Antibody variants against a Streptomyces Rieske protein

Our target was a Rieske (2Fe-2S) protein from Streptomyces, or possibly one domain of it. The site was a patch of strands and neighbouring loops, and the binder was an antibody Fv.

The target sequence: MTAGAPQLRGGSRTEPVVRQVTEDLVLVEMGDRKVLAAARCPHRQGKLKFARVDGERLRITCPLHHSTFDLTDGARLSGPKCDTLRVVDALPDPPPGAAS

The starting binder: VH: QITLKESGPTLVKPTQTLTLTCSFSGFSLDNVLIRVGWIRQPPGKALEWLALINAFDQKRHTTSLKTRLTISKDTSKNQVVLTMTNMDPVDTATYYCARSDVPSEATGGAFDIWGQGTTVTVSS VL: ELVLTQPPSVSAAPGQKVTISCSGSSSNIGRDGVSWYQQLPGTAPKLLIYDNNKRPSGIPDRFSGSKSGTSATLGITGLQTGDEADYYCGTRDFSTRLNVFGGGTELTVL

This is the structural model for those sequences.
Amino acid sequence: MTAGAPQLRGGSRTEPVVRQVTEDLVLVEMGDRKVLAAARCPHRQGKLKFARVDGERLRITCPLHHSTFDLTDGARLSGPKCDTLRVVDALPDPPPGAAS
Amino acid sequence: QITLKESGPTLVKPTQTLTLTCSFSGFSLDNVLIRVGWIRQPPGKALEWLALINAFDQKRHTTSLKTRLTISKDTSKNQVVLTMTNMDPVDTATYYCARSDVPSEATGGAFDIWGQGTTVTVSS
Amino acid sequence: ELVLTQPPSVSAAPGQKVTISCSGSSSNIGRDGVSWYQQLPGTAPKLLIYDNNKRPSGIPDRFSGSKSGTSATLGITGLQTGDEADYYCGTRDFSTRLNVFGGGTELTVL
């Protein structure tokens, strides 16, 4: 919900950072939490290094057409219809009940 | 040169806890693109993936063994440790650690460098 | 369970071509990269192919990989007796991020 919440209130949290780590991958840092994901939005290849991140809700929003994805599993939460965002390492562990 | 080597007991009794250490050199788990995983192979049988850990201490475990497996790392020692509780004779296998380098989201978690493996026999 | 299905065995003569199939689903092979491993008798697996069709340095181009839909194929041409080994496909489930291997294929060079 609240992007930009004050740092150090009730604990230490920094603003989320998205940085390019390879041509195809971004690292999303939300304090101690880190997610490695595709660098391009599945909708129309928007550059996610410029995305807005809600570190409290674990959401990333593409700047191009505002597709919003769950950083835990890449599921599209809102915005234009498109495929799931590819998340290499999900936060937290895989959803309950997933088959192997 | 990149190497990984498994160490630990070669014989355990049923119900005991197995602890295996993967010692590696030539890379660091500080690298966000690198994972280390464990794979086992019972004699004459197929490879079975067990667990994986990345630079952020994020962990994955095969579903069927999730309650029995713990994976951890010590980045300063270049080691990854696998613990498996309540060992049974069916767990007799060669245990491998292996590196996964993931340069893109489409890589599928390929394991590019493997240790030689260590054989663990579970017998009363 | 067994998520990726491979034929238990294949065989061919020296110099010939063989293919090894790996069948999965839309949640694994259909959405994530496929890797192939060679395991010579008594040795650790060795990566032959990653990301469906790419070869690591040092792997000769007579080893090739491809993917169509939910199936992947390893191709080996110019078979040599030293190619007798077990071959495994591997991938990752897209939604759970769990790794999985196929059941393995024993290649015999006759």

None of these binders was made or tested, so every structure and outcome here was computed rather than measured. I'll mark heavy and light chain residues with H: and L:, and leave target residues bare. Numbering is sequential along each chain, with no antibody scheme.

The site's strands carried V21, T22, L25, L27, K34, L36 and A38, while its loops supplied D24, D73 and the stretch from L85 to P92.

The first design was H:F56->W + L:R31->K + L:F94->Y. H:F56 lay against L27 and K34, L:R31 made a backbone hydrogen bond with R86 despite their like charges, and L:F94 had no lasting contact. With these changes, predicted affinity rose. The tryptophan also reached D89, the lysine kept the bond without the close charge pairing, and the tyrosine hydrogen-bonded to the backbone of D73 and V87, although H:R60 lost its salt bridge to D93. Any of the three could have helped, and all were carried forward as the current lead.

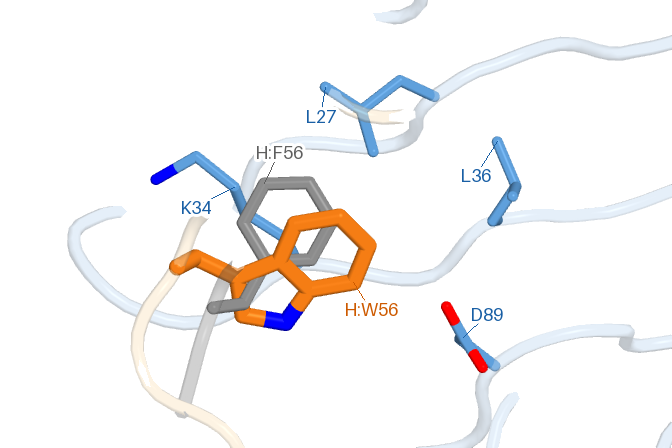
H:F56->W is shown with the old side chain gray, the new one orange, and target residues L27, K34, L36 and D89 blue. Dashes in these pictures mark polar contacts in a single prediction; the text counts only contacts that most of the models share.

Next came H:R35->I + H:S104->Y + L:Y94->W. H:R35 formed a salt bridge with D89, H:S104 grazed D24 and L25, and L:Y94 held the backbone of D73 and V87. There was reason to expect much weaker binding than with the current lead. No reliable complex emerged. Losing the salt bridge or the tyrosine hydroxyl could have been responsible.

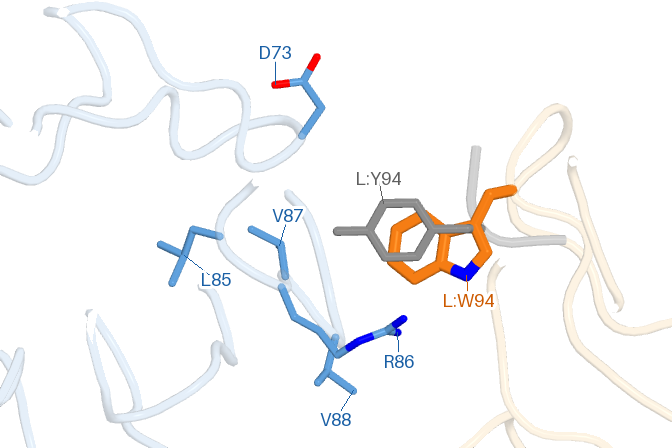
L:Y94->W is overlaid on the earlier pose, near D73, R86 and V87.

In H:T107->V + L:R92->P + L:R97->L, the threonine had no regular partner, while L:R92 and L:R97 hydrogen-bonded to the backbone of V88 and V87, respectively. This binder was a weaker predicted hit than the current lead. H:V107 brushed R86 and V88, L:L97 brushed L91 and P92, and the proline held nothing. H:W56 gained contact with L36, but L:K31 lost its bond to R86. Light nonpolar contacts seemed a poor exchange for hydrogen bonds.

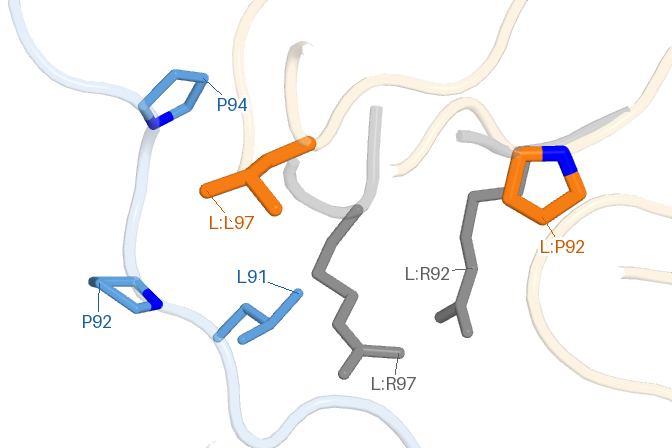
L:R97->L + L:R92->P appear near L91, P92 and P94, with the old binder overlaid on the new pose.

Then we had H:W56->D + H:E105->S + L:K31->R. The tryptophan rested on L27, K34 and D89, the glutamate skimmed D24, L25, R86 and V88, and the lysine had its backbone bond with R86. Relative to the current lead, these changes greatly weakened the modelled association. The binder could not be placed with confidence, perhaps because aspartate removed a broad packing surface and put negative charge near D89.

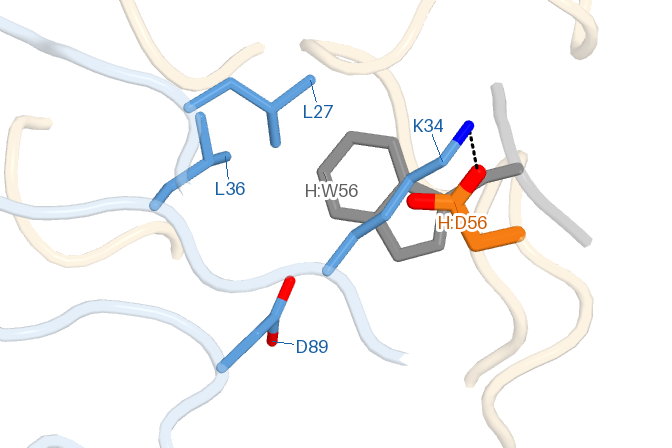
H:W56->D is shown among L27, K34, L36 and D89.

The design H:L33->M + H:N54->R + H:S104->R replaced a leucine resting on T22, an asparagine just reaching D89, and the serine beside D24 and L25. With these in place, predicted binding fell sharply. No dependable structure resulted. Arginines near target aspartates might look attractive, but there may have been too little room for them.

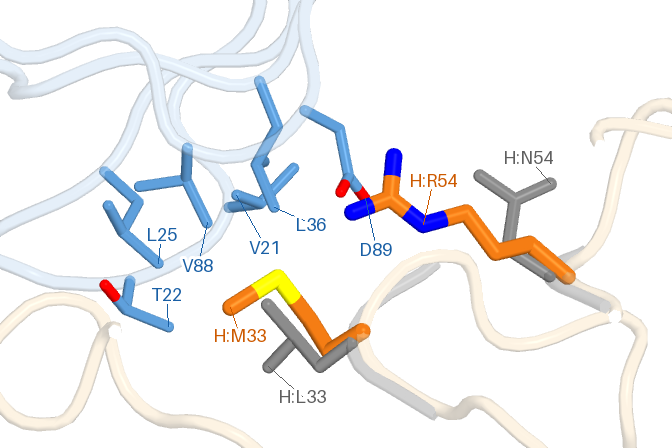
H:L33->M + H:N54->R are overlaid on the earlier pose, near V21, T22, L36 and D89.

In H:L33->G + L:R92->L, the old residues touched T22 and the backbone of V88, respectively. With this pair, computed affinity dropped steeply. The binding geometry was left uncertain. Glycine has no side chain to pack, and leucine's cannot donate a hydrogen bond, so either loss may have mattered.

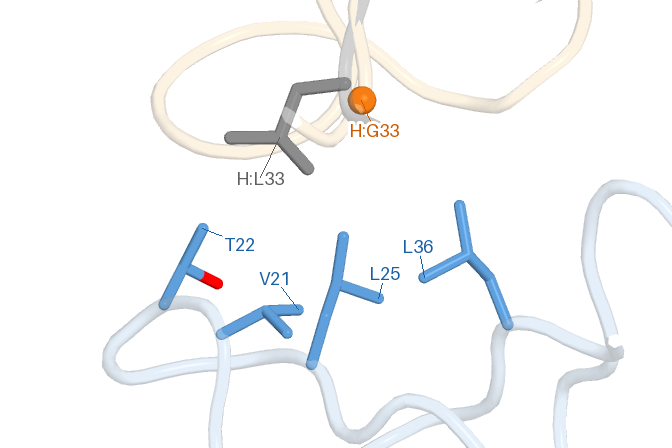
H:L33->G is shown beside V21, T22, L25 and L36.

Another design combined H:W56->D + H:V102->L + L:K31->Y. H:W56 covered L27, K34 and D89, H:V102 lightly met L25, L36 and V88, and L:K31 bonded to R86. The calculations gave reason to expect far weaker binding. They yielded no trustworthy arrangement. The recurring aspartate was a natural suspect, though again it had company.

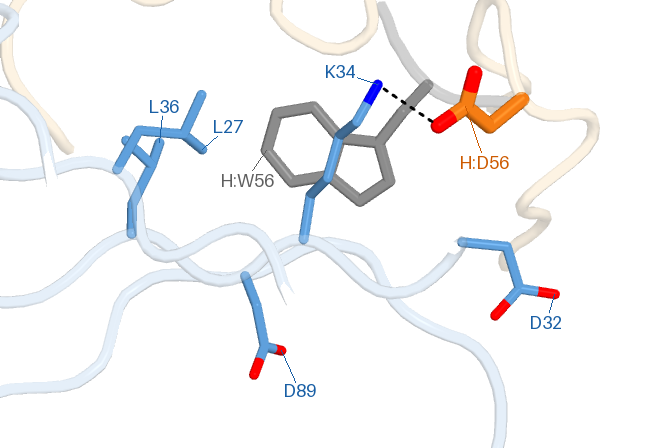
H:W56->D appears with target residues L27, D32, K34, L36 and D89.

With H:V32->Y + L:R97->Y, tyrosines replaced a valine lying against V21 and an arginine bonded to the V87 backbone. This binder was predicted to be a much weaker hit than the current lead. It found no convincing position on the target. Rigid rings may have fitted poorly where a compact side chain and a flexible one had been.

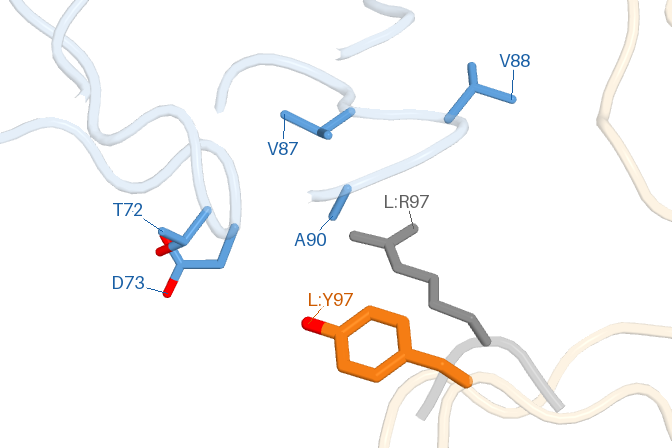
L:R97->Y is overlaid on the earlier pose, near D73, V87, V88 and A90.

The single change H:W56->N removed the ring that met L27, K34 and D89. Relative to the current lead, it greatly weakened the predicted association. No reliable complex remained. Because asparagine is neutral, added charge was not needed for such a loss, which suggested that the large ring itself mattered, probably by covering L27 and the hydrocarbon stem of K34.

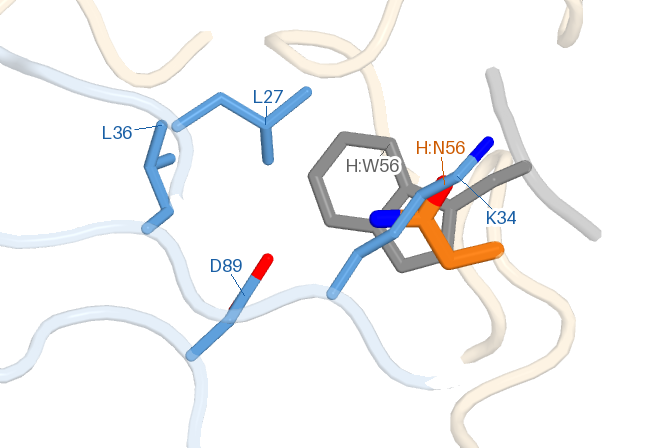
H:W56->N is shown against L27, K34, L36 and D89.

L:R97->I also came alone, replacing the arginine that bonded to the V87 backbone. With isoleucine in place, modelled binding fell. The new side chain only grazed A90. Arginine can reach a backbone carbonyl and donate a hydrogen bond, and losing that ability was the likely cost.

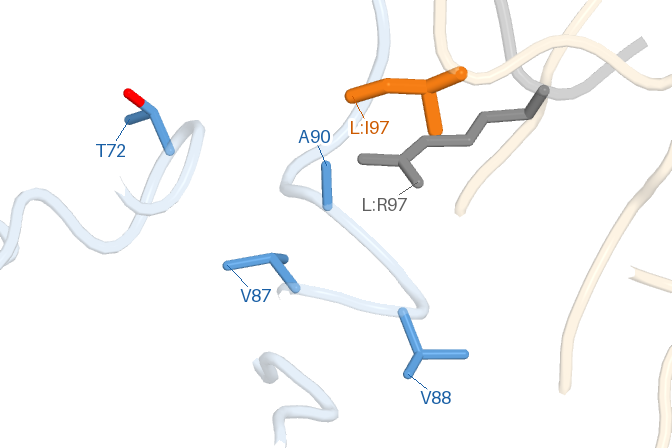
L:R97->I appears beside T72, V87, V88 and A90.

The pair H:S104->G + L:Y94->F changed the serine at the edge of D24 and L25 and the tyrosine bonded to D73 and V87. With these changes, predicted affinity fell a long way. Glycine kept the faint contacts, while phenylalanine merely brushed the tyrosine's partners, and L:R92 gained a bond to the V87 backbone. The missing tyrosine hydroxyl offered one explanation, but glycine could also have loosened the heavy chain's third binding loop, CDR-H3.

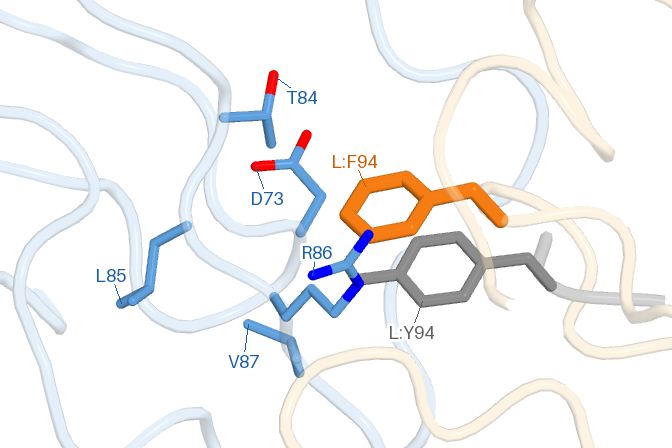
L:Y94->F is shown near D73, L85, R86 and V87.

In H:N54->Y + L:R92->Y, the asparagine had been in marginal contact with D89, and the arginine had bonded to the V88 backbone. Binding was expected to be much weaker. No clear placement was found, so I can only suggest crowding by the rings or loss of the arginine's bond.

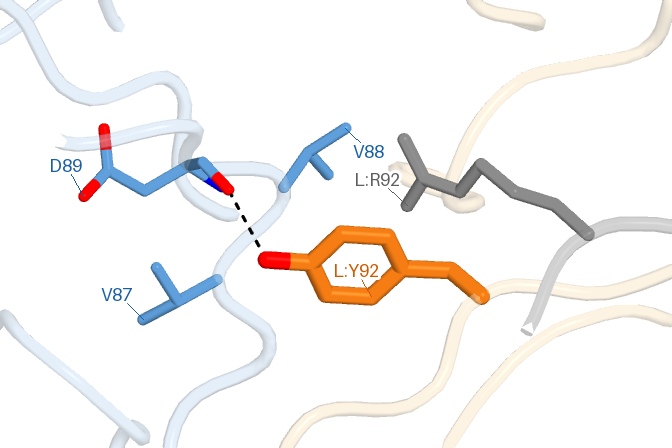
L:R92->Y appears alongside V87, V88 and D89.

L:Y94->Q changed only the tyrosine that held the backbone of D73 and V87. This binder was a weaker computed hit than the current lead. Glutamine scarcely reached V87, although H:V102 settled against V88 and L:R92 gained a bond to the V87 backbone. Polarity alone seemed insufficient, and the tyrosine ring probably served to hold its hydroxyl in position.

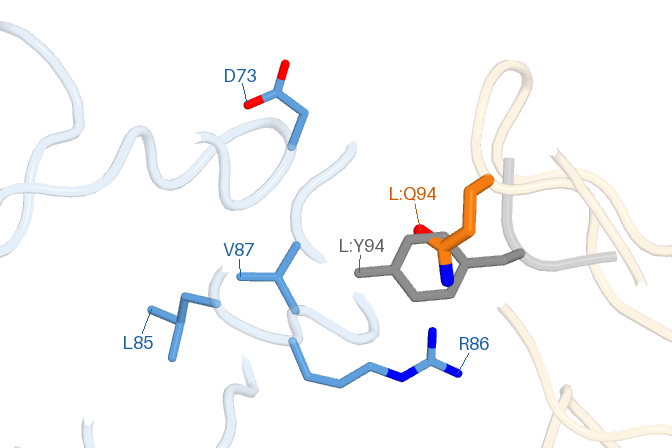
L:Y94->Q is shown with D73, L85, R86 and V87.

Next was H:W56->L + H:G108->A + L:R92->K. The tryptophan lay over L27, K34 and D89, the glycine skimmed V88, and the arginine bonded to that valine's backbone. Relative to the current lead, the modelled association weakened greatly. The complex was poorly defined. Keeping hydrophobicity at H:56 and charge at L:92 may not have made up for altered shapes, or the alanine's methyl may have crowded V88.

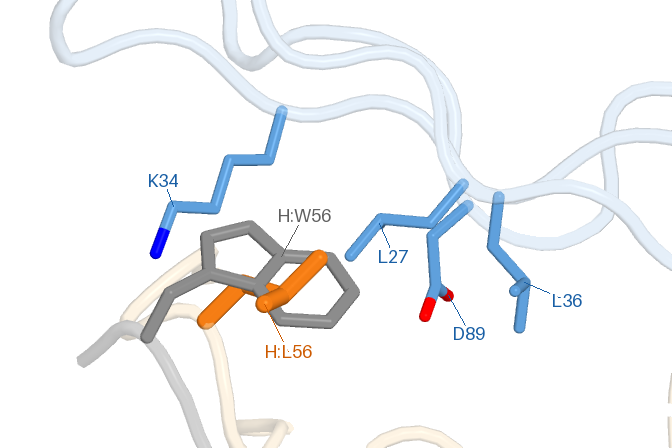
H:W56->L appears among L27, K34, L36 and D89.

H:S100->L changed a CDR-H3 serine that had no sustained contact with the target. With leucine in place, predicted binding rose. The leucine made no lasting contact either, but H:V102 now pressed against V88, H:A106 met A38, and H:L33 shifted from T22 to V21. The effect was presumably indirect, perhaps through better support of the loop. This design became the current lead.

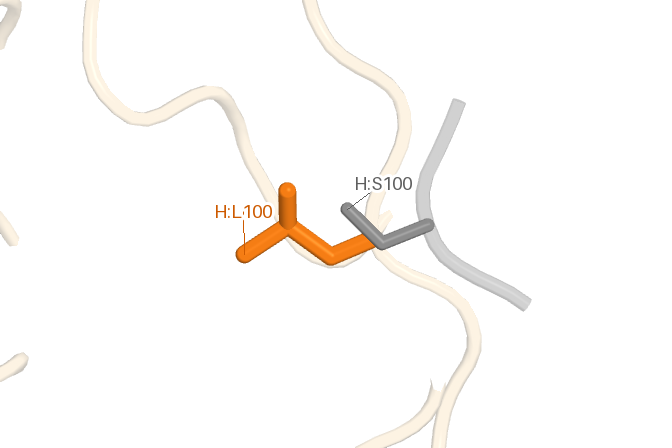
H:S100->L is shown with no target residue close enough to draw.

On that background came H:S104->H + H:E105->S. The serine now rested against D24, and the glutamate just touched R86. With this pair, computed affinity increased. Histidine still met D24 and the new serine still grazed R86, so the contacts did not explain the gain. A larger surface against D24, or less negative charge near it, might have helped. Both changes joined the current lead.

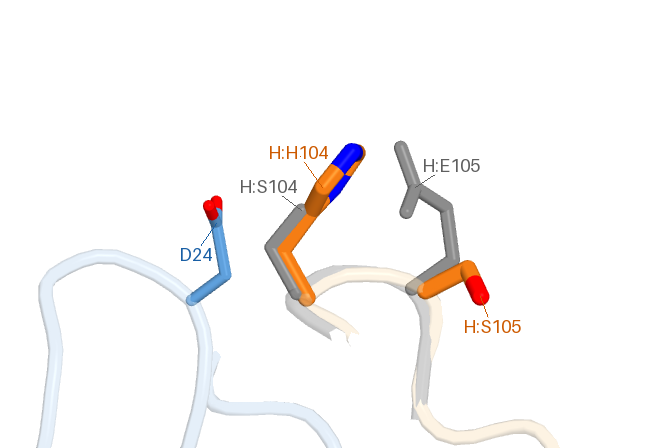
H:S104->H + H:E105->S are shown beside D24.

In H:L33->F + H:N54->R + H:A106->Y, the leucine had been nestled against V21 and L36, the asparagine had brushed D89, and the alanine had sat on A38. There was reason to expect far weaker binding. No credible arrangement emerged. Every replacement was larger, making crowding plausible, though no single change could be blamed.

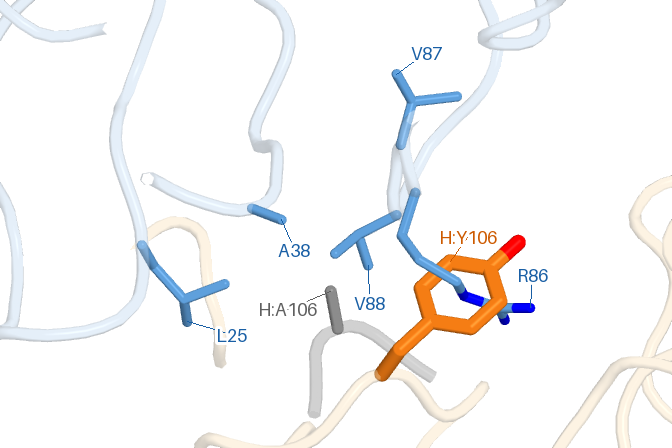
H:A106->Y is overlaid on the earlier pose, near L25, A38, R86 and V88.

L:R92->I replaced an arginine that bonded to the V88 backbone but also sat near the like charge of R86. This binder was a much weaker predicted hit than the current lead. Isoleucine found no stable partner. Although H:H104 gained contact with T22, L:D32 lost its salt bridge to R86, L:Y94 its packing against R86, and L:R97 its bond to V87. The arginine seemed to organize its neighbours, outweighing any repulsion.

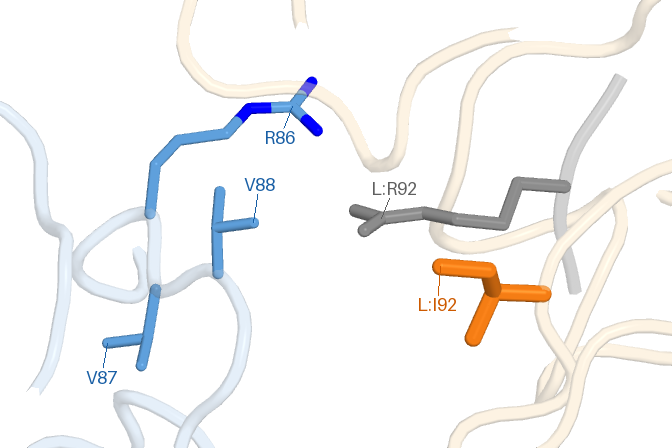
L:R92->I appears next to R86, V87 and V88.

The best design overall therefore carried H:F56->W + H:S100->L + H:S104->H + H:E105->S + L:R31->K + L:F94->Y. It was predicted to bind far better than the starting antibody, with a confidently modelled interface.

Its sequence: VH: QITLKESGPTLVKPTQTLTLTCSFSGFSLDNVLIRVGWIRQPPGKALEWLALINAWDQKRHTTSLKTRLTISKDTSKNQVVLTMTNMDPVDTATYYCARLDVPHSATGGAFDIWGQGTTVTVSS VL: ELVLTQPPSVSAAPGQKVTISCSGSSSNIGKDGVSWYQQLPGTAPKLLIYDNNKRPSGIPDRFSGSKSGTSATLGITGLQTGDEADYYCGTRDYSTRLNVFGGGTELTVL

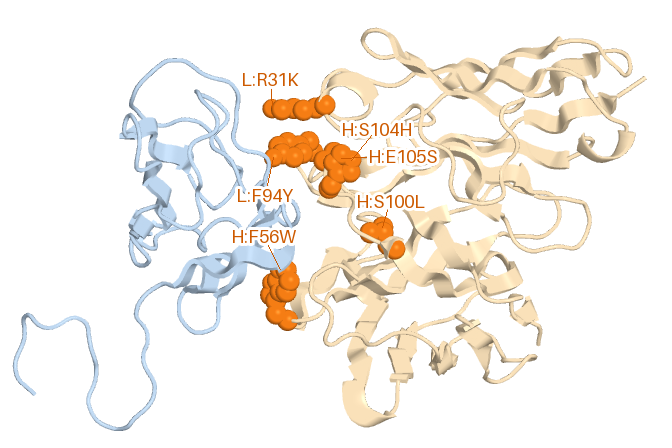
The whole final complex is shown with the target pale blue, the binder pale orange, and side chains that differ from the start as orange spheres.

So what did this target want? The predictions favored light chain hydrogen-bond donors along the backbone of V87 and V88: arginine at L:92, tyrosine at L:94 and arginine at L:97. A single replacement at each lowered predicted binding. Beside them, L:K31 and L:D32 engaged R86.

On the heavy chain, the predictions favored a large aromatic at H:56 over L27 and K34. The best design also kept modest nonpolar side chains at H:32, H:33, H:102 and H:106 against V21, L36, V88 and A38, and paired H:R35 with D89, although those positions were never changed alone. Leucine at H:100 was favored without a steady contact of its own, and histidine at H:104 with serine at H:105 was favored as a pair.

What the predictions argued against was a small polar residue at H:56, trading the light chain's backbone hydrogen bonds for nonpolar contact, and, less certainly, adding bulk at H:32, H:54 or H:106.